Student: What is the starting design, and how does it sit on its target?

Target, the bacterial ribonuclease VapC: MVIDTSAIIAIAFDEPEAGSFETRIADDPVRLISAATVFETSMVLESRLGEQGGSELDLWLHRINAEIVPVSADHSDQARRAWRRYGKGRHPAGLNFGDCFAYALAKLTNEPLLFKGNDFSETDIQAVTGIEREHPNI

Starting nanobody: QVQLQESGGGLVQPGGSLRLSCAASGSPISSYSMGWYRQPPGKQREWVATITRYGNLYYADSVKGRFAISRDNAKNTVYLQMNDLKPEDTAVYYCNASVGLQRSWGQGTQVTVSS

A model of the two together, with the target as the first chain:
């Protein structure tokens, strides 16, 4: 699988999907994350938790034996194609800068993407399945 | 650091019930999101249930309606009530305390469901 920032943030802040995300990560021997996603996630965690948030991310990535994939020219080209088709202001999916790199890695590797919410659900990306949460119903 | 000790595991027939306990020491459990995970034979550890520090409850679909997580802050203890047990519930059950990406684990307690 490829891991998006939104999944890591859900785990870090005890969101409804956190346990499901951890189970699915443990079940998949392939755990890829874009170097761009690592940087984006570190900024979010450090903004909320201070520098310790980045250190915790580094330890967590090591514990799950994640592969941090460098951003190549092919990733940049694929990210641009994703933005053209699904980008914020262009499509209801509304992919932002970071989303496009997570999408690009998933497309180039043919791996499913682990994410929270509707960011990628309006795209053609293959999603990791079996994600469970409490319904925030009426 | 919080230290966790599970108890209440054992052998039970299908359809039976068990209550697991997780006694915490070193820190109050009110500071953590508390959870139960299980490791079936030959499989990876999988999430079962969570009670957040705010009191929200989350369950894996495989246990919804059969298992109930609760906490007693005065006793510094978390519980997992397991009803209508099935052979697929056979696993080592681990208590977990979490804050951010940090995790503390107990030693585990064996649950075996066999006919």
């Amino acid at each position: 699988m490829v891991i998006d920032t939104s999944a890591i943030i859900a785990i870090a802040f005890d969101e409804p999907e956190a346990g499901s995300f951890e189970t699915r990560i443990a079940d998949d021997p392939v755990r890829l994350i874009s170097a761009a996603t690592v940087f984006e996630t570190s900024m979010v965690l450090e903004s909320r938790l201070g520098e310790q948030g980045g250190s915790e991310l580094d330890l967590w990535l090591h514990r799950i034996n994640a592969e941090i994939v460098p951003v190549s020219a092919d990733h940049s080209d694929q990210a641009r194609r994703a933005w053209r088709r699904y980008g914020k202001g262009r499509h209801p999916a509304g992919l932002n800068f970071g989303d496009c790199f997570a999408y690009a890695l998933a497309k180039l590797t043919n791996e499913p993407l682990l994410f929270k919410g509707n960011d990628f659900s309006e795209t053609d990306i293959q999603a990791v399945t079996g994600i469970e949460r409490e319904h925030p119903n009426i | 650091q919080v230290q966790l000790q599970e108890s209440g595991g054992g052998l039970v027939q299908p359809g039976g019930s068990l209550r697991l306990s997780c006694a915490a020491s070193g820190s109050p459990i009110s500071s953590y999101s508390m959870g139960w995970y299980r490791q079936p034979p030959g499989k990876q550890r999988e999430w079962v249930a969570t009670i957040t520090r705010y009191g929200n409850l989350y369950y894996a679909d495989s246990v919804k309606g059969r298992f109930a997580i609760s906490r007693d802050n005065a006793k510094n203890t978390v519980y997992l009530q397991m009803n209508d047990l099935k052979p697929e519930d056979t696993a080592v059950y681990y208590c977990n305390a979490s804050v951010g990406l940090q995790r503390s684990w107990g030693q585990g307690t064996q649950v075996t469901v066999s006919s």

Tutor: Every structure here is a prediction, and each effect on binding is judged from the modelled interface rather than measured. Numbering runs sequentially along each chain, with no antibody scheme.

The binder's CDR3 loop lies against the target's helices. Its Leu101 nestles among the target's Ile8, Ile11, Ala12, Glu56, Leu57 and Trp60. Its Gln102 hydrogen-bonds to Glu56, while its Arg103 forms a salt bridge with Glu22 and a hydrogen bond to Ile11's backbone. At a target loop, the binder's Ser33 hydrogen-bonds to Asp14 and its Tyr58 rests against Pro16. The nanobody's framework also reaches the target's Gly19, Glu22, Thr23, Ala26 and Glu132.

Student: Taking that design as the reference, what does Q102R do?

Tutor: Computed binding goes up sharply, and this mutant becomes the reference. The binder's Gln102 offers the target's Glu56 a neutral hydrogen bond. Arginine keeps the close contact and forms a salt bridge, so the gain probably comes from pairing opposite charges.

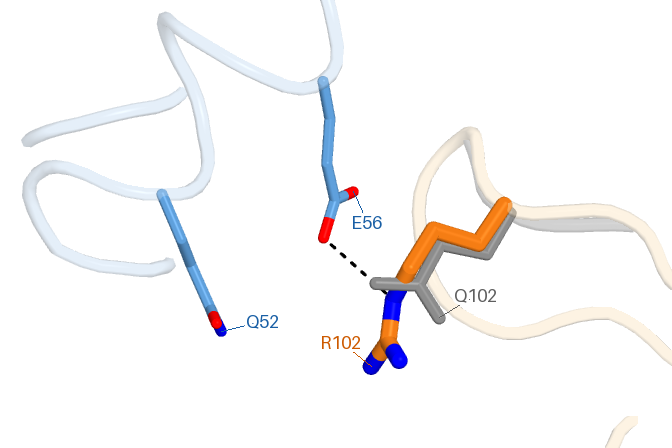
Q102R near the target's Gln52 and Glu56, with the old side chain gray, the new one orange and target residues blue. In every panel, a dashed line is a polar contact in that particular model; the text goes by what most predictions agree on, which may be fewer bonds.

Student: What about Y58N, in CDR2?

Tutor: It is predicted to bind far worse, so the reference stands. The binder's Tyr58 lies against the target's Pro16 and Glu134, whereas the asparagine mutant cannot be placed reliably. Aromatic rings stack well on proline, and a short amide probably cannot supply that surface.

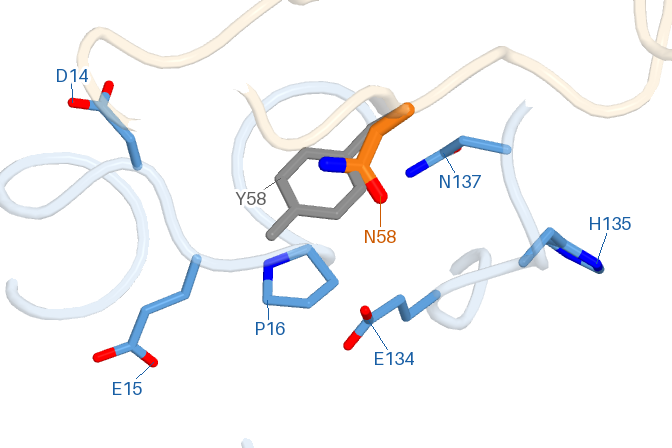
Y58N overlaid on the reference pose, near the target's Asp14, Pro16 and Glu134.

Student: And V99L, in CDR3?

Tutor: The calculation strongly disfavors it, and valine stays. The binder's Val99 only grazes the target's Glu56, and leucine makes no consistent contact. Elsewhere, the binder's Ser33 loses its snug fit against Asp14, and Leu101 loses a backbone hydrogen bond to Glu56. The mutation may therefore act indirectly, by shifting the loops.

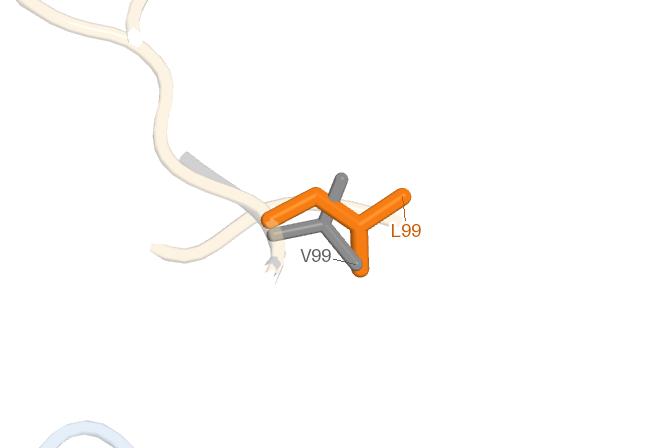
V99L, with no target residue close enough to draw.

Student: How does R102Y fare?

Tutor: It scores far below the reference and is dropped. The binder's Arg102 pairs with the target's Glu56, while tyrosine leaves the binding pose uncertain. Tyrosine can donate a hydrogen bond but has no positive charge, which fits the idea that charge matters here.

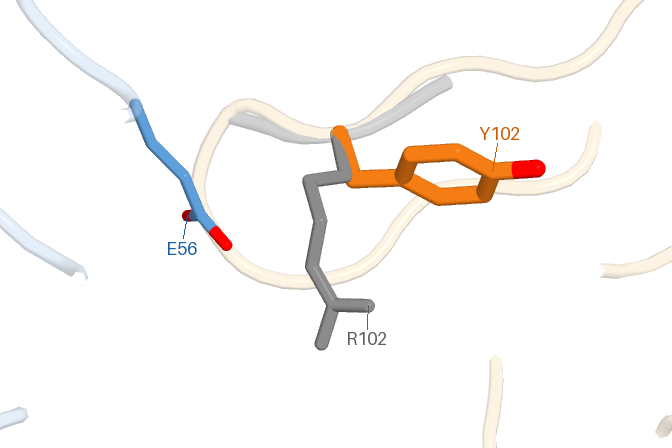
R102Y beside the target's Glu56.

Student: What happens with T52N?

Tutor: Computed binding goes down steeply, so threonine remains. The binder's Thr52 just brushes the target's Asp14, yet with asparagine no dependable pose emerges. So slight a contact does not explain the loss, though threonine's branched shape may support CDR2.

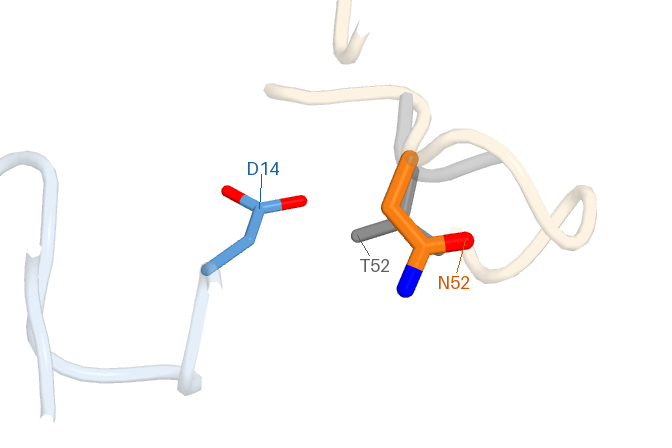
T52N beside the target's Asp14.

Student: Suppose position 99 turns polar, with V99N?

Tutor: That is predicted to be very damaging, and the reference is unchanged. Valine's faint touch on the target's Glu56 gives way to a complex that cannot be modelled with confidence. As with leucine, I suspect an effect on loop shape.

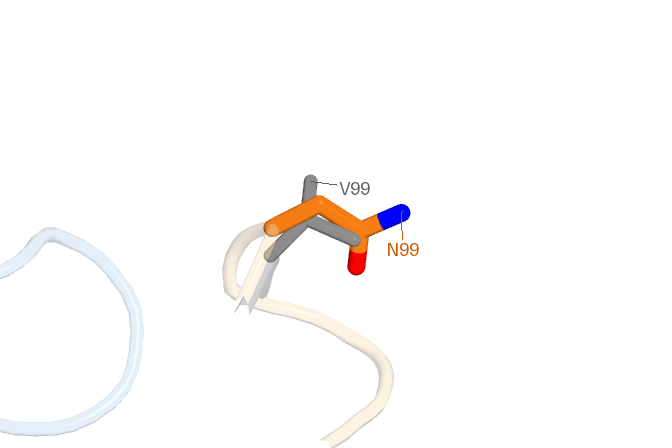
V99N overlaid on the reference pose, with no target residue close enough to draw.

Student: What about L57V, at the binder's own Leu57?

Tutor: It is predicted to be tolerated, but brings no clear gain and is not kept. Leucine leans on the target's Asn137, and the shorter valine has no regular partner. That contact apparently contributes little.

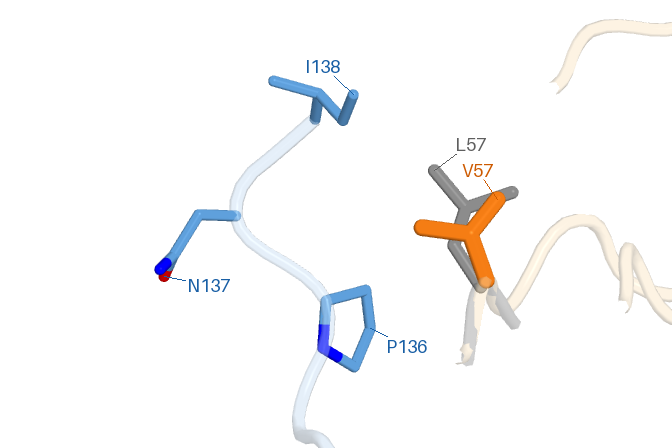
L57V near the target's Pro136, Asn137 and Ile138.

Student: How does Y58L compare with the reference?

Tutor: It scores far below, so tyrosine stays. The binder's ring covers the target's Pro16 and Glu134, but the leucine mutant has no convincing placement. Hydrophobicity alone seems insufficient, and the ring's reach or flat face may be what counts.

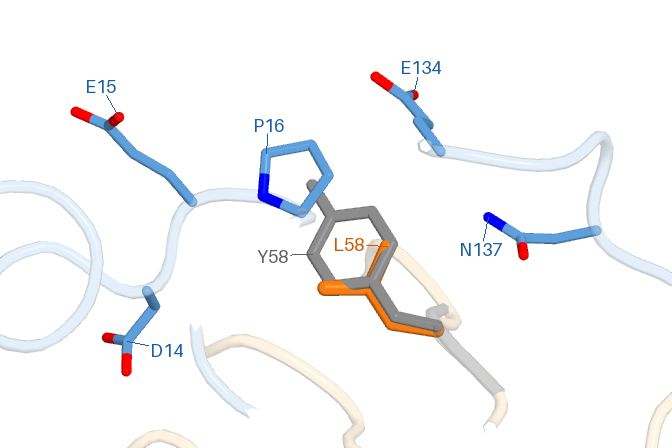
Y58L overlaid on the reference pose, near the target's Asp14, Pro16 and Glu134.

Student: What does L101H do?

Tutor: It is predicted to bind much worse and is set aside. The binder's Leu101 fills the largely hydrophobic pocket around the target's Ile8, Ala12, Leu57 and Trp60, with backbone hydrogen bonds to Glu56 and Arg63. With histidine the pose becomes doubtful, plausibly because a rigid, polar ring fits that pocket poorly.

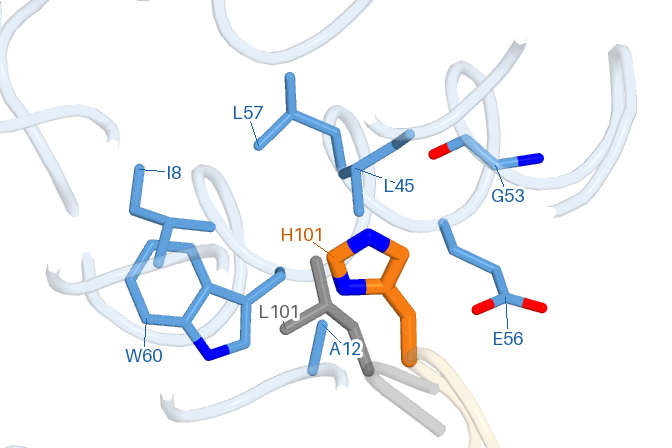
L101H overlaid on the reference pose, among the target's Ile8, Ala12, Leu57 and Trp60.

Student: And R103N?

Tutor: Computed binding goes down a long way, so arginine is retained. The binder's Arg103 reaches both the target's Glu22 and the backbone of Ile11, whereas the mutant has no trustworthy pose. Asparagine is neutral and probably too short to link them.

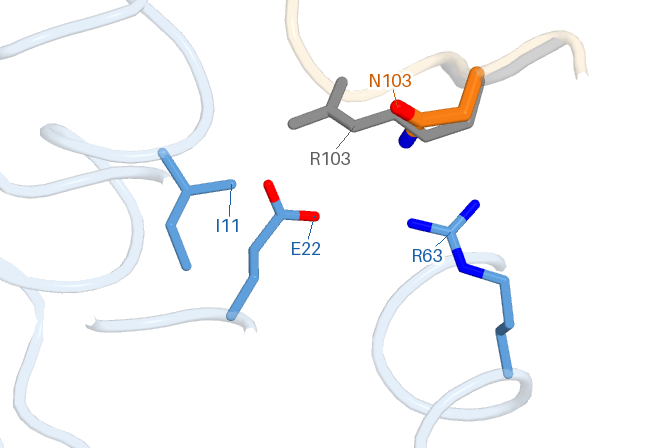
R103N overlaid on the reference pose, near the target's Ile11, Glu22 and Arg63.

Student: What about S33W, in CDR1?

Tutor: The calculation disfavors it heavily, and serine stays. The binder's Ser33 sits tightly against the target's Asp14 and hydrogen-bonds to it. With tryptophan the placement is uncertain, and its bulk likely crowds a spot suited to a small hydroxyl.

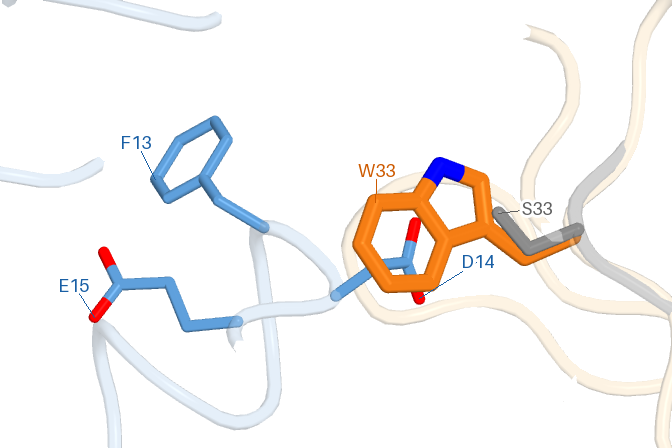
S33W overlaid on the reference pose, near the target's Phe13, Asp14 and Glu15.

Student: How does G100H fare?

Tutor: It is predicted to be advantageous, and joins Q102R in the new reference. The binder's Gly100 only skims the target's Ile11, Ala12 and Glu56, while histidine lays a ring against Phe13 and Leu49. Covering that hydrophobic surface seems to outweigh the accompanying loss of close packing between the binder's Ser33 and the target's Asp14.

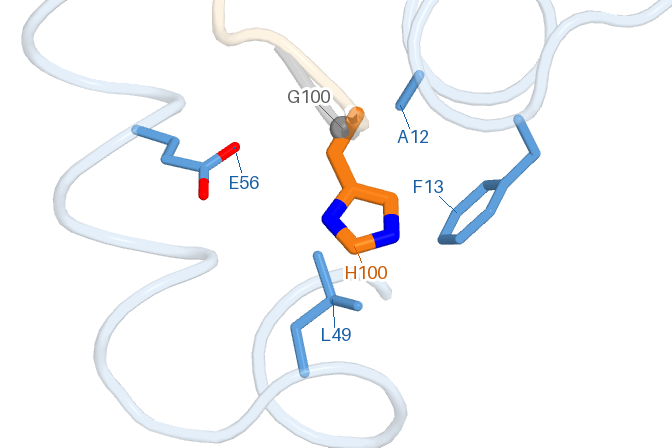
G100H near the target's Ala12, Phe13, Leu49 and Glu56.

Student: With histidine next door, what does V99E do?

Tutor: It scores about level with the reference and is not adopted. Glutamate, like valine, hardly meets the target's Glu56. The contacts don't explain why it is tolerated when leucine and asparagine are not. Those mutants have Gly100 as their neighbour, so the comparison is imperfect.

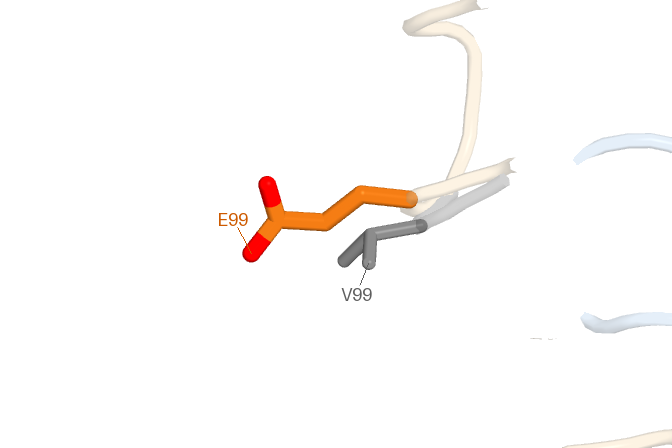
V99E, with no target residue close enough to draw.

Student: And R103N on this new background?

Tutor: Again it is predicted to bind far worse, and is not carried forward. Here the binder's Arg103 holds just the salt bridge to the target's Glu22, yet asparagine still leaves the pose unresolved. This suggests that the charge pair matters in its own right.

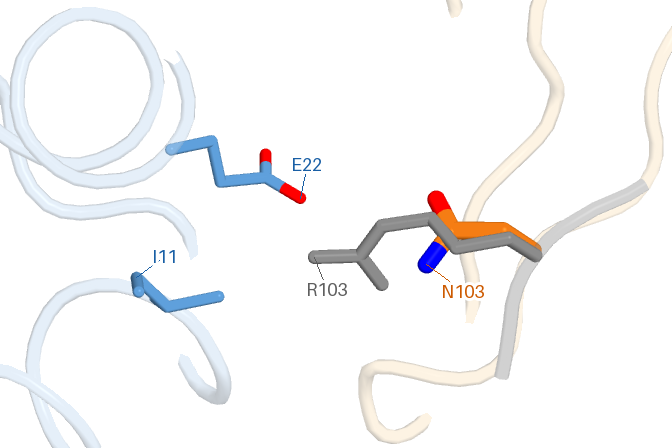
R103N overlaid on the reference pose, near the target's Ile11 and Glu22.

Student: What happens with Y58D?

Tutor: Computed binding goes down sharply, so the reference holds. The binder's Tyr58 now contacts the target's Pro16 and His135, and the aspartate mutant cannot be positioned with any certainty. Like asparagine and leucine, aspartate lacks the ring, and its charge may also clash with this acidic part of the target.

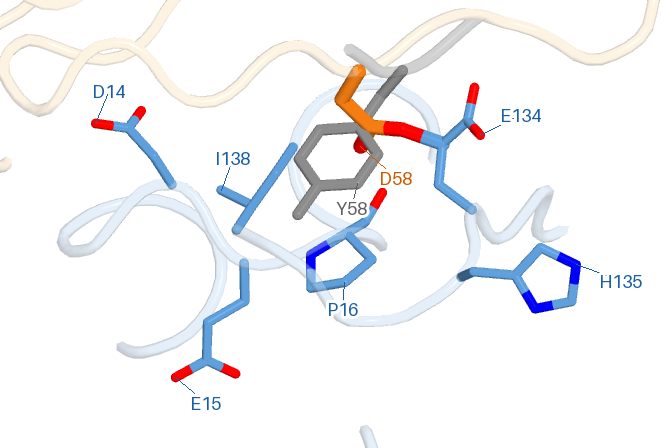
Y58D near the target's Asp14, Glu15, Pro16, Glu134 and His135.

Student: How about L101F?

Tutor: It is predicted to be severely damaging, and leucine stays. The binder's Leu101 fits among the target's Ile8, Ile11, Ala12, Leu57 and Trp60, while phenylalanine yields no reliable pose. Together with histidine, this suggests that the pocket selects for shape, since even a hydrophobic ring fares poorly.

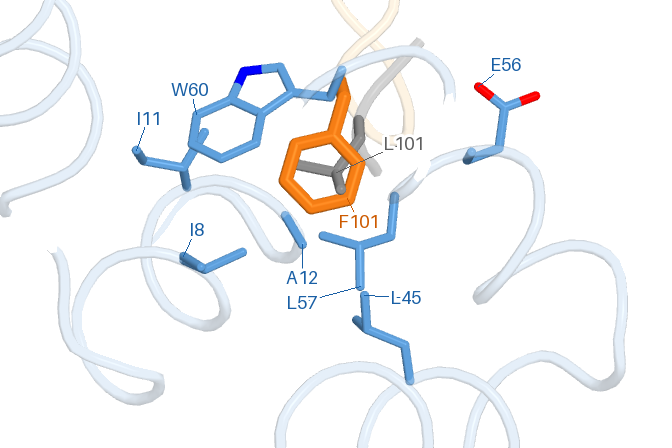
L101F among the target's Ile8, Ile11, Ala12, Leu57 and Trp60.

Student: What does Y54E do, in CDR2?

Tutor: The calculation favors it, and it enters the reference. Neither tyrosine nor glutamate at the binder's position 54 makes lasting contact with the target, so the contacts leave this gain unexplained.

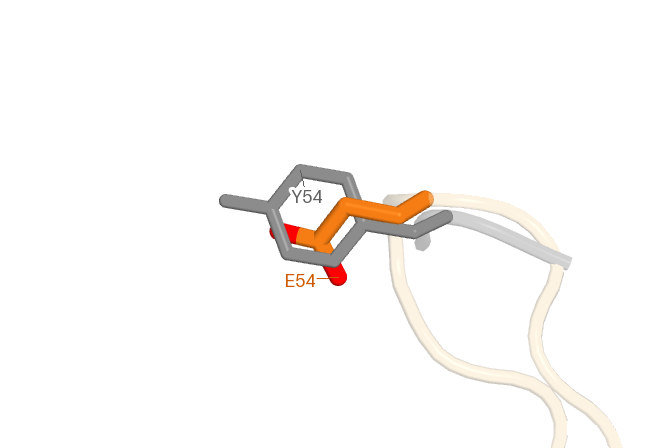
Y54E, with no target residue close enough to draw.

Student: And L57T on the binder?

Tutor: Computed binding is essentially unchanged, so leucine stays. In this background, neither leucine nor threonine engages the target consistently. That agrees with the valine mutant in suggesting a peripheral position.

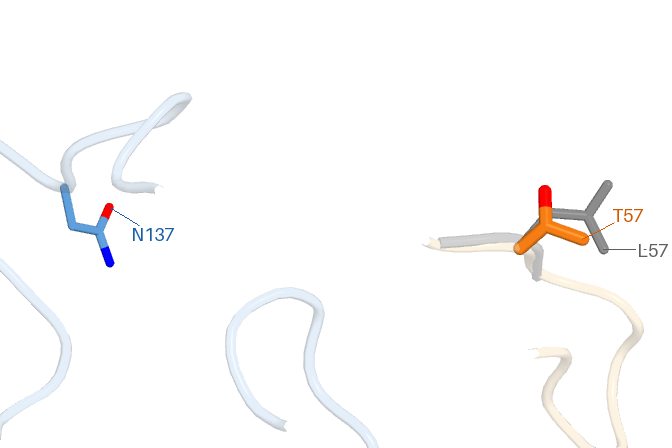
L57T near the target's Asn137.

Student: Which design comes out best overall?

Tutor: The one carrying Y54E+G100H+Q102R. It is predicted to bind far better than the start, with a confidently modelled interface.

Its sequence: QVQLQESGGGLVQPGGSLRLSCAASGSPISSYSMGWYRQPPGKQREWVATITREGNLYYADSVKGRFAISRDNAKNTVYLQMNDLKPEDTAVYYCNASVHLRRSWGQGTQVTVSS

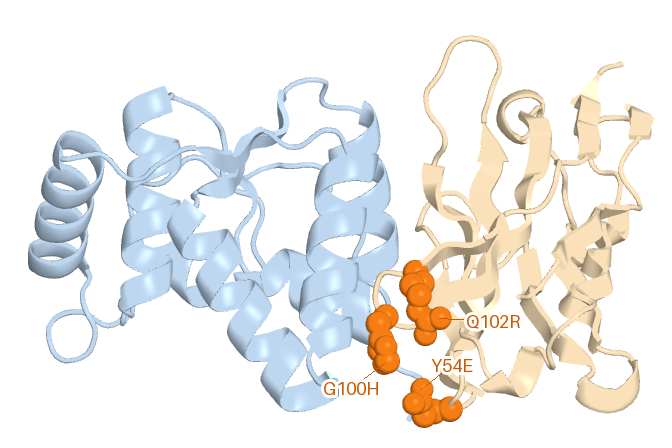
The whole final complex, with the target pale blue, the binder pale orange and side chains that differ from the start as orange spheres.

Student: So what does this target want from a binder?

Tutor: The predictions favor a CDR3 that combines hydrophobic fit with positive charge. That means leucine at 101 for the pocket around the target's Ile8, Leu57 and Trp60, histidine at 100 against Phe13 and Leu49, and arginines at 102 and 103 for Glu56 and Glu22. Outside CDR3, they favor the binder's small Ser33 at the target's Asp14 and its aromatic Tyr58 at Pro16, along with Thr52 and Glu54 for less obvious reasons. The binder's position 57 appears forgiving. Its framework adds contacts, including a salt bridge from Lys64 to the target's Glu134, though no mutant tests these.

The calculations argue against putting a ring at the binder's position 101, neutralizing either CDR3 arginine, adding bulk at 33 or removing the ring at 58. They also urge caution at 52 and 99, where residues that scarcely meet the target can still have large predicted effects on binding.